The target was the endospore appendages core domain-containing protein from Legionellaceae.

Target sequence: MTKYIHLSIVLLIGFLCSQAHAQKTINLSPNETKLLANNTLWTINATCTIQGSKRSHGKIKISVLKNKGTINGKNLSTGHATTVTVKNNSSISVSAEAGTQINLINLGNEGLQAVCNT

Starting binder: SPELAELARLAAEAGQSEENLKKFMKYLKKLMLKMGMSEKEFDRIAKKFEEKREALRKSGKMTQQNFQKLMEETGIDLAKALQ

The predicted pose of the binder on its target:
Amino acid sequence: MTKYIHLSIVLLIGFLCSQAHAQKTINLSPNETKLLANNTLWTINATCTIQGSKRSHGKIKISVLKNKGTINGKNLSTGHATTVTVKNNSSISVSAEAGTQINLINLGNEGLQAVCNT
Amino acid sequence: SPELAELARLAAEAGQSEENLKKFMKYLKKLMLKMGMSEKEFDRIAKKFEEKREALRKSGKMTQQNFQKLMEETGIDLAKALQ
């Protein structure tokens, strides 16, 4: 009897943890590079809001180093990159399959902050 | 019980990495065998889990929701095998 209760609790706990939403803040100084990885076993979908300097457009180069994902709906696989032009409060939609590694480079002259919500 | 608490902790972390999934599956096997499940029964269910996980990955449908559903299905398979 109690062993079936154990299995039910495990499934319920997994369900509750799966519903958690996360926020991640990524800061990029001019020409700074950061490596990000989806170490989870599932695809991560995130919306990132760019906070930058008040008057100019920024550029972020996003390179896929391992596996694949999408940036604003554009499919990218290993060895491919895209450049996104951003301004303050720009949104970037990101999808990263399990095990995907990406490299971010701030090509602009001003610091940027990306606030990503899953 | 301490065993239930450890199983719950491992289950909650299982999706965070391949290493965590391996830890969870190892501990789960230990408990199922202790409860009377044969190694053959457990390995069959674990193989089914991995085959479905790979199919979801290949079809681009390895979402967090689908991982959770697969975990739930596996729990049901284990419960049925213990009856």

All structures and binding outcomes here are computational predictions, and none has been measured.

## Candidate 1: Leu4 and Gln83

The binder mutations Leu4→Tyr and Gln83→Phe replaced two residues with no steady target contact. The pair was predicted to be neutral. The pose shifted and Tyr4 reached target Ile9, while Phe83 found no lasting partner. The starting design remained the parent, the best design so far.

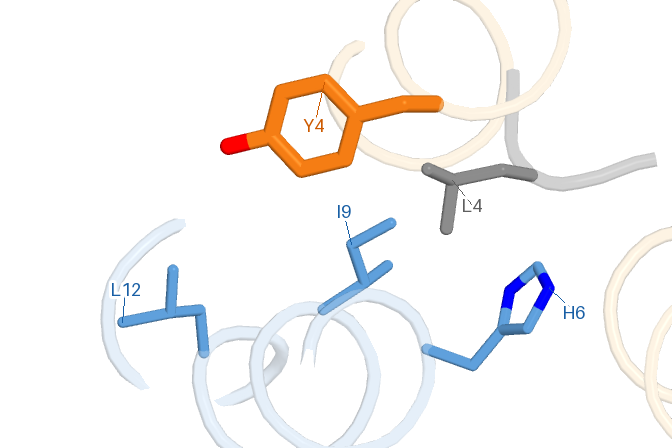
Leu4→Tyr near target His6, Ile9 and Leu12, with the old side chain gray, the new one orange and target residues blue. Dashes in these pictures mark polar contacts in a single prediction; only those that persist from model to model count as bonds in the text.

## Candidate 2: Leu4 and Glu72

Leu4→Ile and Glu72→Asp were conservative changes in helices 1 and 4, again at positions without stable contacts. Predicted affinity was about the same. Although the pose moved, neither new residue engaged the target, which may explain the indifference.

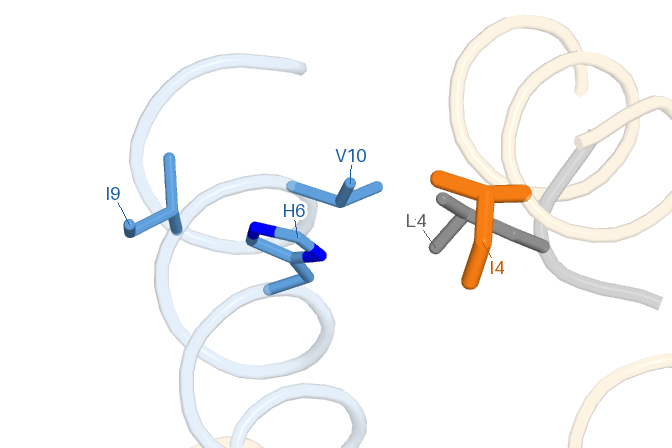
Leu4→Ile near target His6, Ile9 and Val10.

## Candidate 3: Ala11 and Phe67

Ala11→Tyr enlarged a residue with no steady contact, and Phe67→Tyr added a hydroxyl to a ring resting on target Leu41 and Trp42. The combination was predicted to be strongly deleterious, and no reliable pose emerged. Crowding at position 11 or burial of the new hydroxyl could have been responsible.

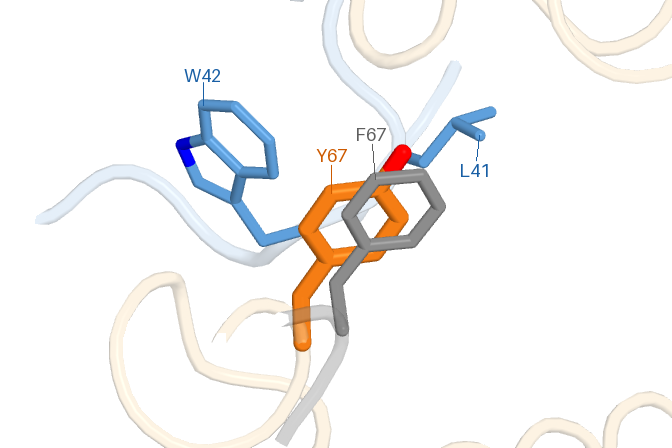
Phe67→Tyr with target Leu41 and Trp42.

## Candidate 4: Ser17 and Leu21

Ser17→Arg changed a loop residue that grazed target Asn39 and Leu41, while Leu21→Tyr changed a helix 2 residue lying against that same leucine. Predicted affinity was far lower. The complex could not be modelled with confidence, perhaps because this corner had no room for larger side chains.

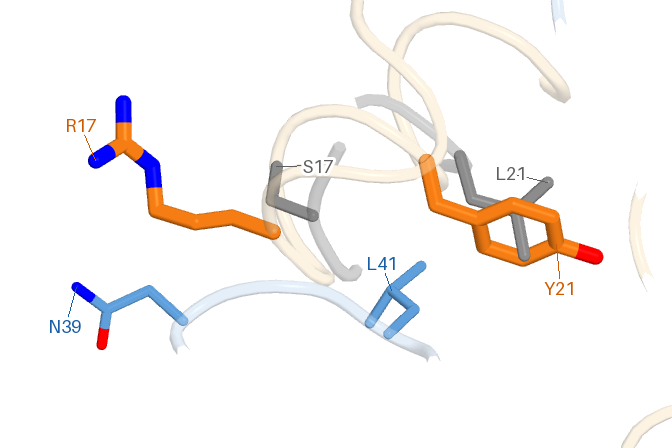
Ser17→Arg and Leu21→Tyr with target Asn39 and Leu41.

## Candidate 5: Met32 and Leu82

Met32→Val was paired with Leu82→Lys. The methionine, in helix 2, had brushed target Leu7, and the leucine, in the tail, had leaned on target Tyr4. Together they were predicted to be beneficial, making this the new parent.

Val32 now packed against target Tyr4, while Lys82 only skimmed target Thr2. Binder Leu4 and Ala11 gained contacts with target Val10 and Leu11, respectively, and the backbone of binder Met35 hydrogen-bonded to target Lys3. The binder seemed to sit more snugly along the target's helix, though neither mutation could be credited alone.

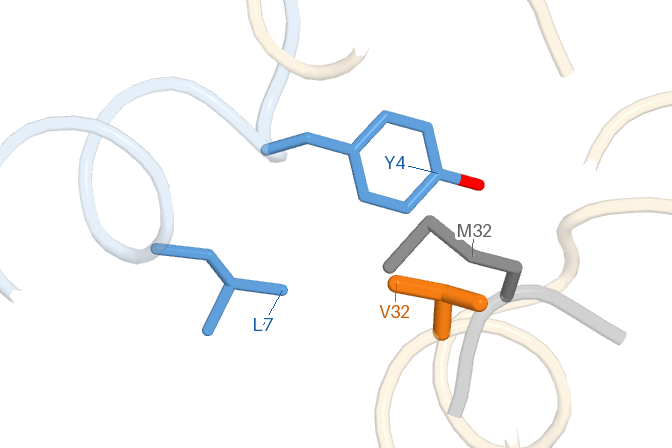
Met32→Val with target Tyr4 and Leu7.

## Candidate 6: Leu7, Gln68 and Ala79

This candidate combined Leu7→Phe, Gln68→Arg and Ala79→Met. Binder Leu7 had nestled against target Leu7, Val10 and Leu11, Gln68 had touched target Phe15, and Ala79 had made a backbone hydrogen bond to target Thr2. Predicted affinity was lower.

In the shifted pose, Phe7 only grazed target Leu11, Arg68 had no steady partner and Met79 met target Ile5. The contacts recently gained by binder Ala11, Val32 and Met35 disappeared, suggesting that the added bulk disturbed the fit.

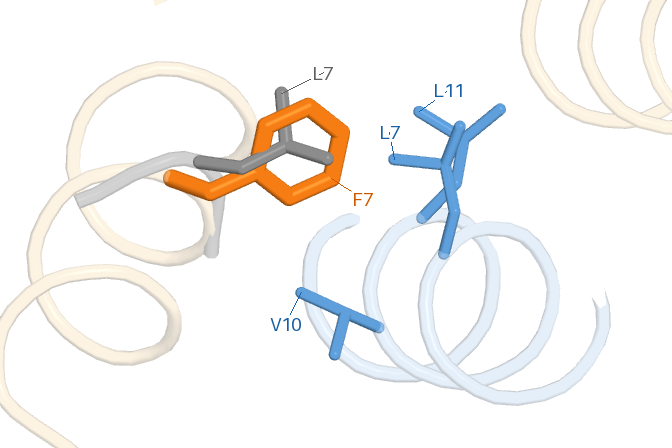
Leu7→Phe with target Leu7, Val10 and Leu11.

## Candidate 7: Leu21 and Gln83

Leu21→Asn and Gln83→Ser altered residues that lay against target Leu41 and Lys3, respectively. The predicted effect was neutral. Asn21 kept the leucine contact and Ser83 hydrogen-bonded to the lysine, so position 21 apparently tolerated a polar side chain of similar size.

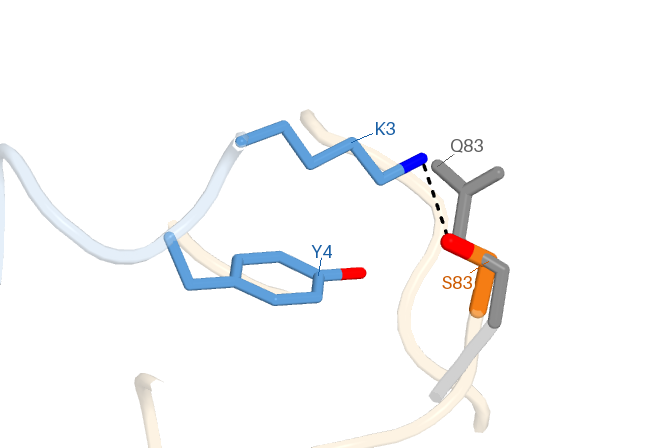
Gln83→Ser with target Lys3 and Tyr4.

## Candidate 8: Gln16, Phe24 and Met25

Gln16→Thr came with Phe24→Met and Met25→Phe. Gln16 had lightly touched target Asn39, Thr40 and Trp42. In helix 2, Phe24 had packed against target Leu11, and Met25 had no stable contact. Predicted affinity was higher, and all three were carried forward.

Thr16 still skimmed target Asn39 and Thr40, Met24 kept target Leu11, and Phe25 made no lasting contact. The gains lay elsewhere: binder Leu4, Ala11 and Leu31 reached target His6, Gly14 and Leu7, respectively, although binder Leu7 lost target Leu11. Repacking within the binder may have helped its helices settle.

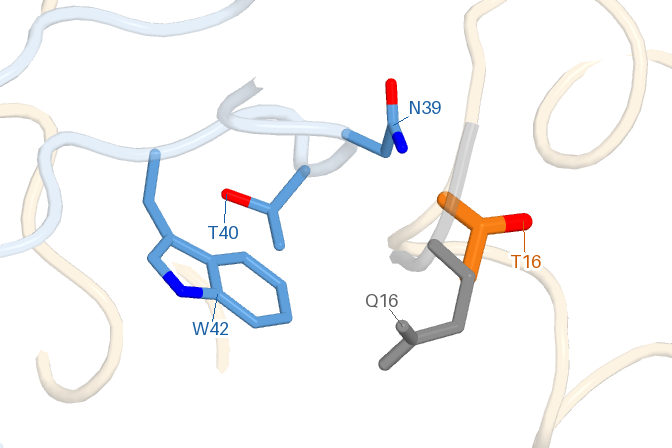
Gln16→Thr with target Asn39, Thr40 and Trp42.

## Candidate 9: Ser17 and Met37

Ser17→Asn and Met37→Val both fell in loops. The serine had just reached target Leu41, whereas the methionine held target Tyr4 through both packing and a backbone hydrogen bond. The pair was predicted to be highly deleterious.

Asn17 stayed peripheral, but Val37 lost its hold, the pose moved, and binder Leu4, Leu7 and Met24 each lost a contact. A short, branched valine probably could not replace methionine's reach, though position 17 may also have contributed.

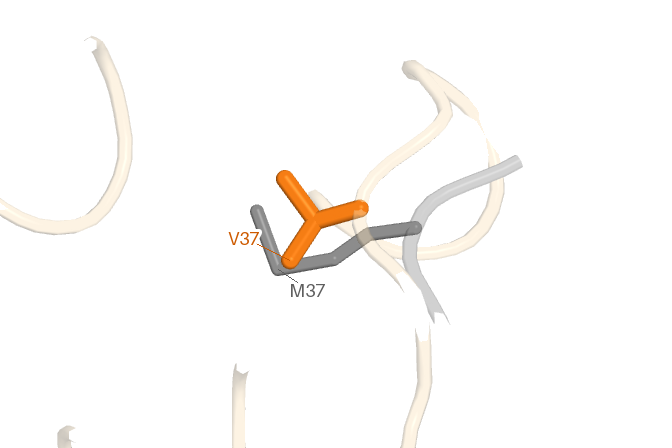
Met37→Val, with the old binder laid onto the new pose and no target residue close enough to draw.

## Candidate 10: Met62 and Met71

Met62→Leu changed a loop residue whose backbone paired with that of target Thr43. Met71→Phe changed a helix 4 residue touching target Leu11 and Phe15. Predicted affinity was much lower.

Both replacements kept those contacts, so local interactions did not explain the drop. Farther away, binder Leu28 gained target Leu7, but binder Leu4 lost target His6 and Ala79 lost its hydrogen bonds to target Thr2 and Ser8. The rigid ring might have nudged helix 4 out of place.

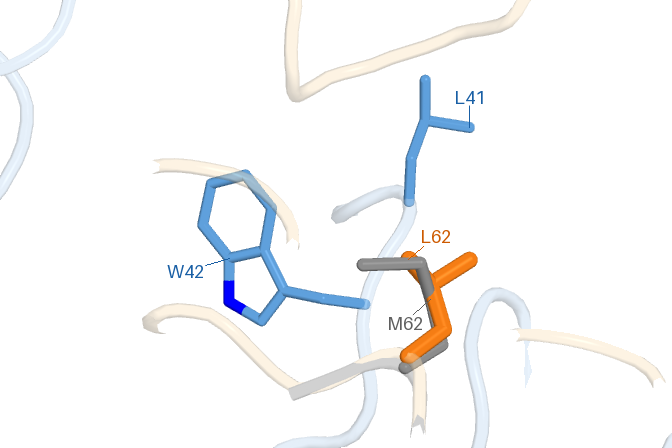
Met62→Leu with target Leu41 and Trp42.

## Candidate 11: Gln68 and Gly75

Gln68→Thr and Gly75→Ala both lay in helix 4. Gln68 had contacted target Phe15 and Leu16, and the backbone of Gly75 had hydrogen-bonded to target Ser8. These mutations were predicted to be beneficial and gave the next parent.

Thr68 retained target Phe15, while Ala75 kept the hydrogen bond and added packing against target Ser8 and Leu12. Binder Met62 also gained target Trp42, although Ala81 lost a hydrogen bond to target Thr2. Compact side chains may have suited this close approach, and alanine favors helices more than glycine does.

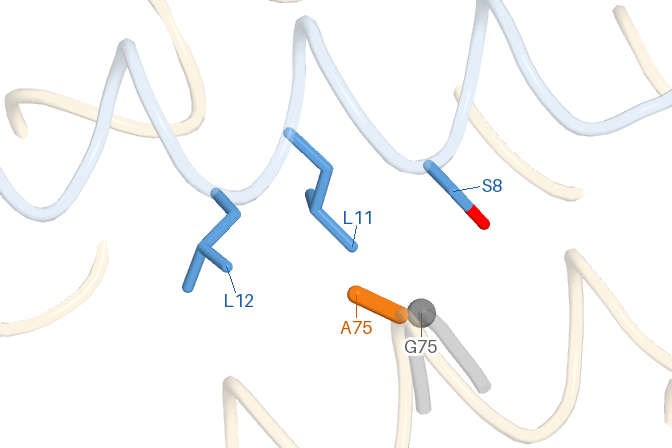
Gly75→Ala with target Ser8, Leu11 and Leu12.

## Candidate 12: Phe67 and Lys82

Phe67→Tyr returned, this time with Lys82→Tyr. Phe67 had sat among target Phe15, Leu41 and Trp42, while Lys82 had only brushed target Tyr4. The result was a far lower predicted affinity.

The pose shifted, and Tyr67 kept only the tryptophan. Tyr82 picked up target Thr2 and His6, but binder Leu7, Ala11 and Ala12 lost contacts. Both candidates carrying Tyr67 fared badly, suggesting that this hydrophobic cluster disfavored a hydroxyl, although the mutation was never tested alone.

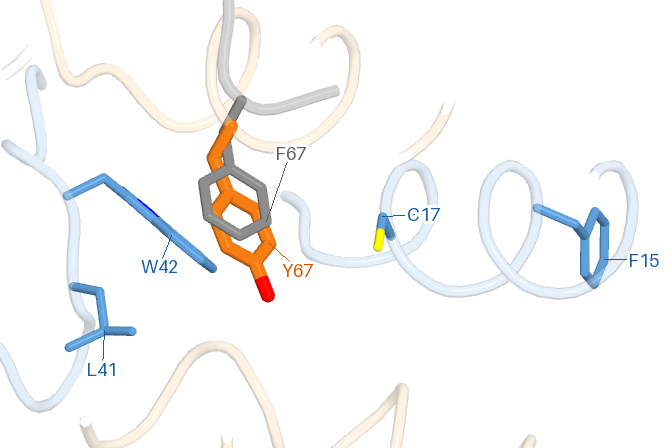
Phe67→Tyr with target Phe15, Cys17, Leu41 and Trp42.

## Candidate 13: Met71 and Ala81

Met71→Val shortened a side chain spanning target Leu11 and Phe15, and Ala81→Trp enlarged one beside target Tyr4. Predicted affinity hardly changed. Val71 kept only the phenylalanine and Trp81 stayed on the tyrosine. Either both changes were tolerated or their effects cancelled.

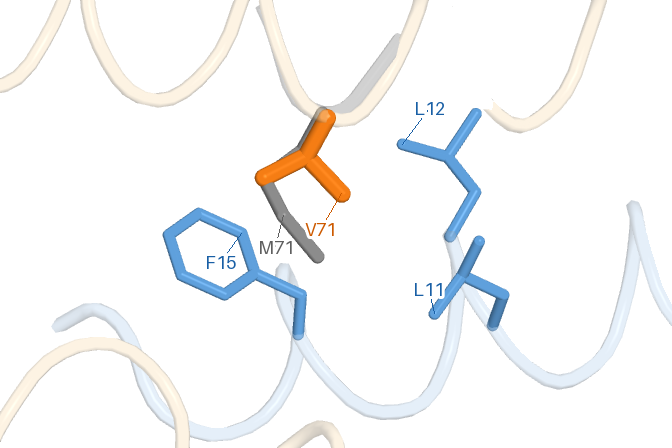
Met71→Val with target Leu11, Leu12 and Phe15.

## Candidate 14: Met24 and Met62

Met24→Phe restored the original residue against target Leu11. Met62→Ala trimmed a residue that touched target Trp42 and paired through its backbone with target Thr43. The combination was predicted to be deleterious.

Phe24 kept its contact and Ala62 its backbone bond, but the packing on the tryptophan vanished. Binder Ala12 and Gln64 also lost hydrogen bonds to target Ser18 and Gln19. These losses seemed to outweigh new contacts from binder Leu7 and Ala75 to target Leu11.

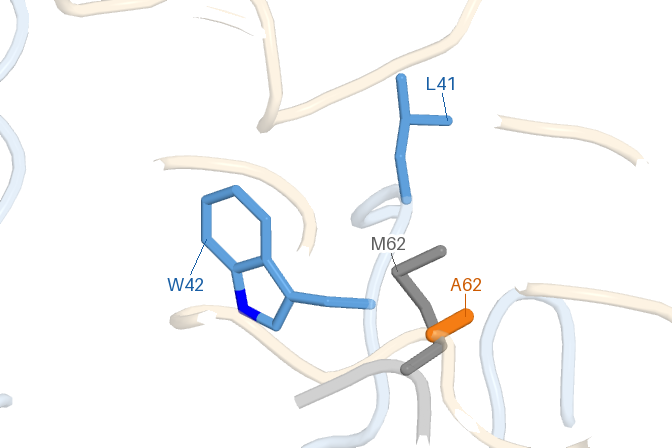
Met62→Ala with target Leu41 and Trp42.

## Candidate 15: Ala11, Thr74 and Ala81

Ala11→Gln was joined by Thr74→Ile and Ala81→Thr. Ala11 had fitted against target Leu11, Gly14 and Phe15, Thr74 had grazed target Leu11, and Ala81 had touched target Tyr4. Predicted affinity fell.

Positions 74 and 81 kept their contacts. Gln11 hydrogen-bonded to the backbone of target Leu11 but lost target Phe15, and binder Ala12, Met24 and Met35 each lost a contact. As with tyrosine earlier, position 11 was probably too tight for a large residue.

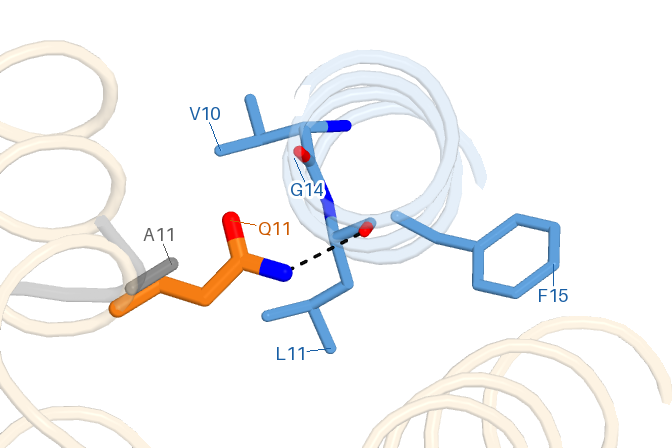
Ala11→Gln with target Val10, Leu11, Gly14 and Phe15.

## Candidate 16: Ala14, Ala75 and Leu78

The mutations were Ala14→Leu, Ala75→Tyr and Leu78→Glu. Ala14 had skimmed target Leu41, Ala75 had sat against target Ser8 and Leu12, and Leu78 had also touched that serine. The set was predicted to be severely deleterious, leaving no dependable pose. A ring in alanine's small space or a partly buried charge at position 78 were plausible causes.

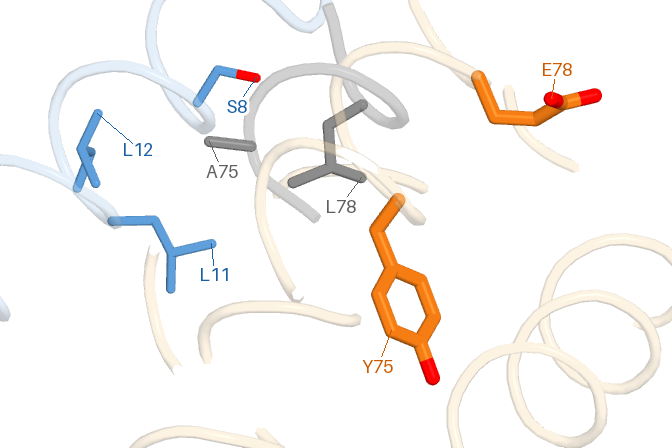
Ala75→Tyr and Leu78→Glu, laid onto the parent's pose, with target Ser8, Leu11 and Leu12.

## Candidate 17: Ala75 and Gln83

Ala75→Gly removed the methyl group touching target Ser8 and Leu12, and Gln83→Asn shortened the residue beside target Lys3. The pair was predicted to be neutral. Gly75 kept its backbone hydrogen bond, and Asn83 formed a hydrogen bond to target Tyr4. Smallness may therefore have mattered more at position 75 than the methyl itself, unless Asn83 compensated.

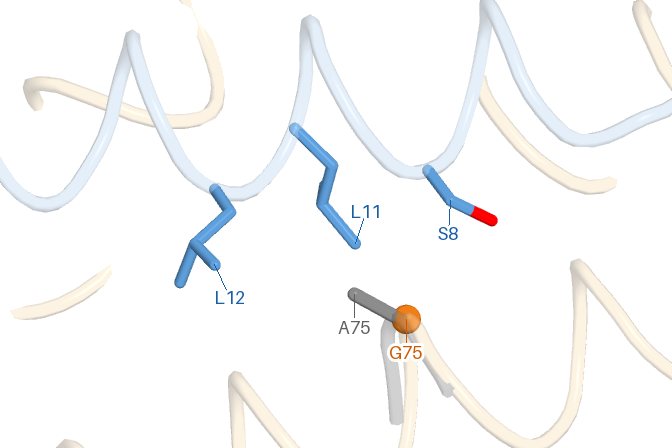
Ala75→Gly with target Ser8, Leu11 and Leu12.

## What the predictions favored

Candidate 11 was the best design overall, with a confidently modelled interface and much higher predicted affinity than the start. It carried Gln16→Thr, Phe24→Met, Met25→Phe, Met32→Val, Gln68→Thr, Gly75→Ala and Leu82→Lys.

Final binder: SPELAELARLAAEAGTSEENLKKMFKYLKKLVLKMGMSEKEFDRIAKKFEEKREALRKSGKMTQQNFTKLMEETAIDLAKAKQ

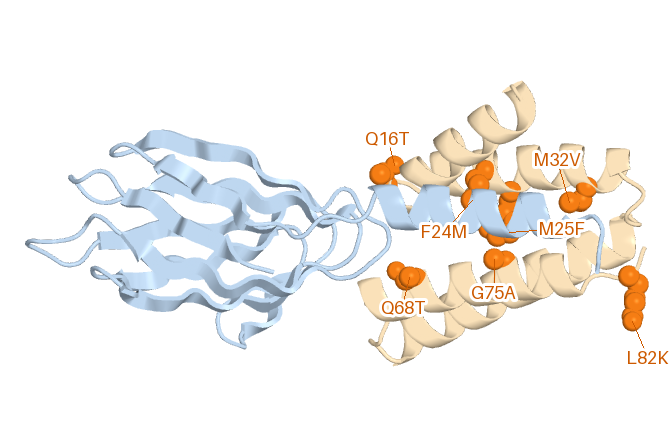
The final complex, with the target pale blue, the binder pale orange and side chains that differ from the start as orange spheres.

Because mutations always came in groups, preferences at single positions remained inferences. Along the target's helix, the predictions favored hydrophobic packing: binder Val32, Met35 and Met37 around target Tyr4, binder Leu7 and Leu31 on target Leu7, and binder Met24 and Met71 on target Leu11. Close approaches suited small residues, namely alanine at binder position 11 and alanine or glycine at 75.

At the target's loop, backbone hydrogen bonds joined binder Gly15 to target Leu41 and binder Met62 to target Thr43. There the predictions favored methionine's long side chain at 62 and an unsubstituted phenylalanine at 67, bridging target Phe15, Leu41 and Trp42.

Binder position 83 tolerated varied chemistry, but extra contacts at the edges did not by themselves raise predicted affinity. The changes to avoid, according to the predictions, were added bulk at binder positions 7, 11, 17 and 75, aromatic rings at 21 and 71, a hydroxyl at 67, and shorter replacements for Met37 or Met62.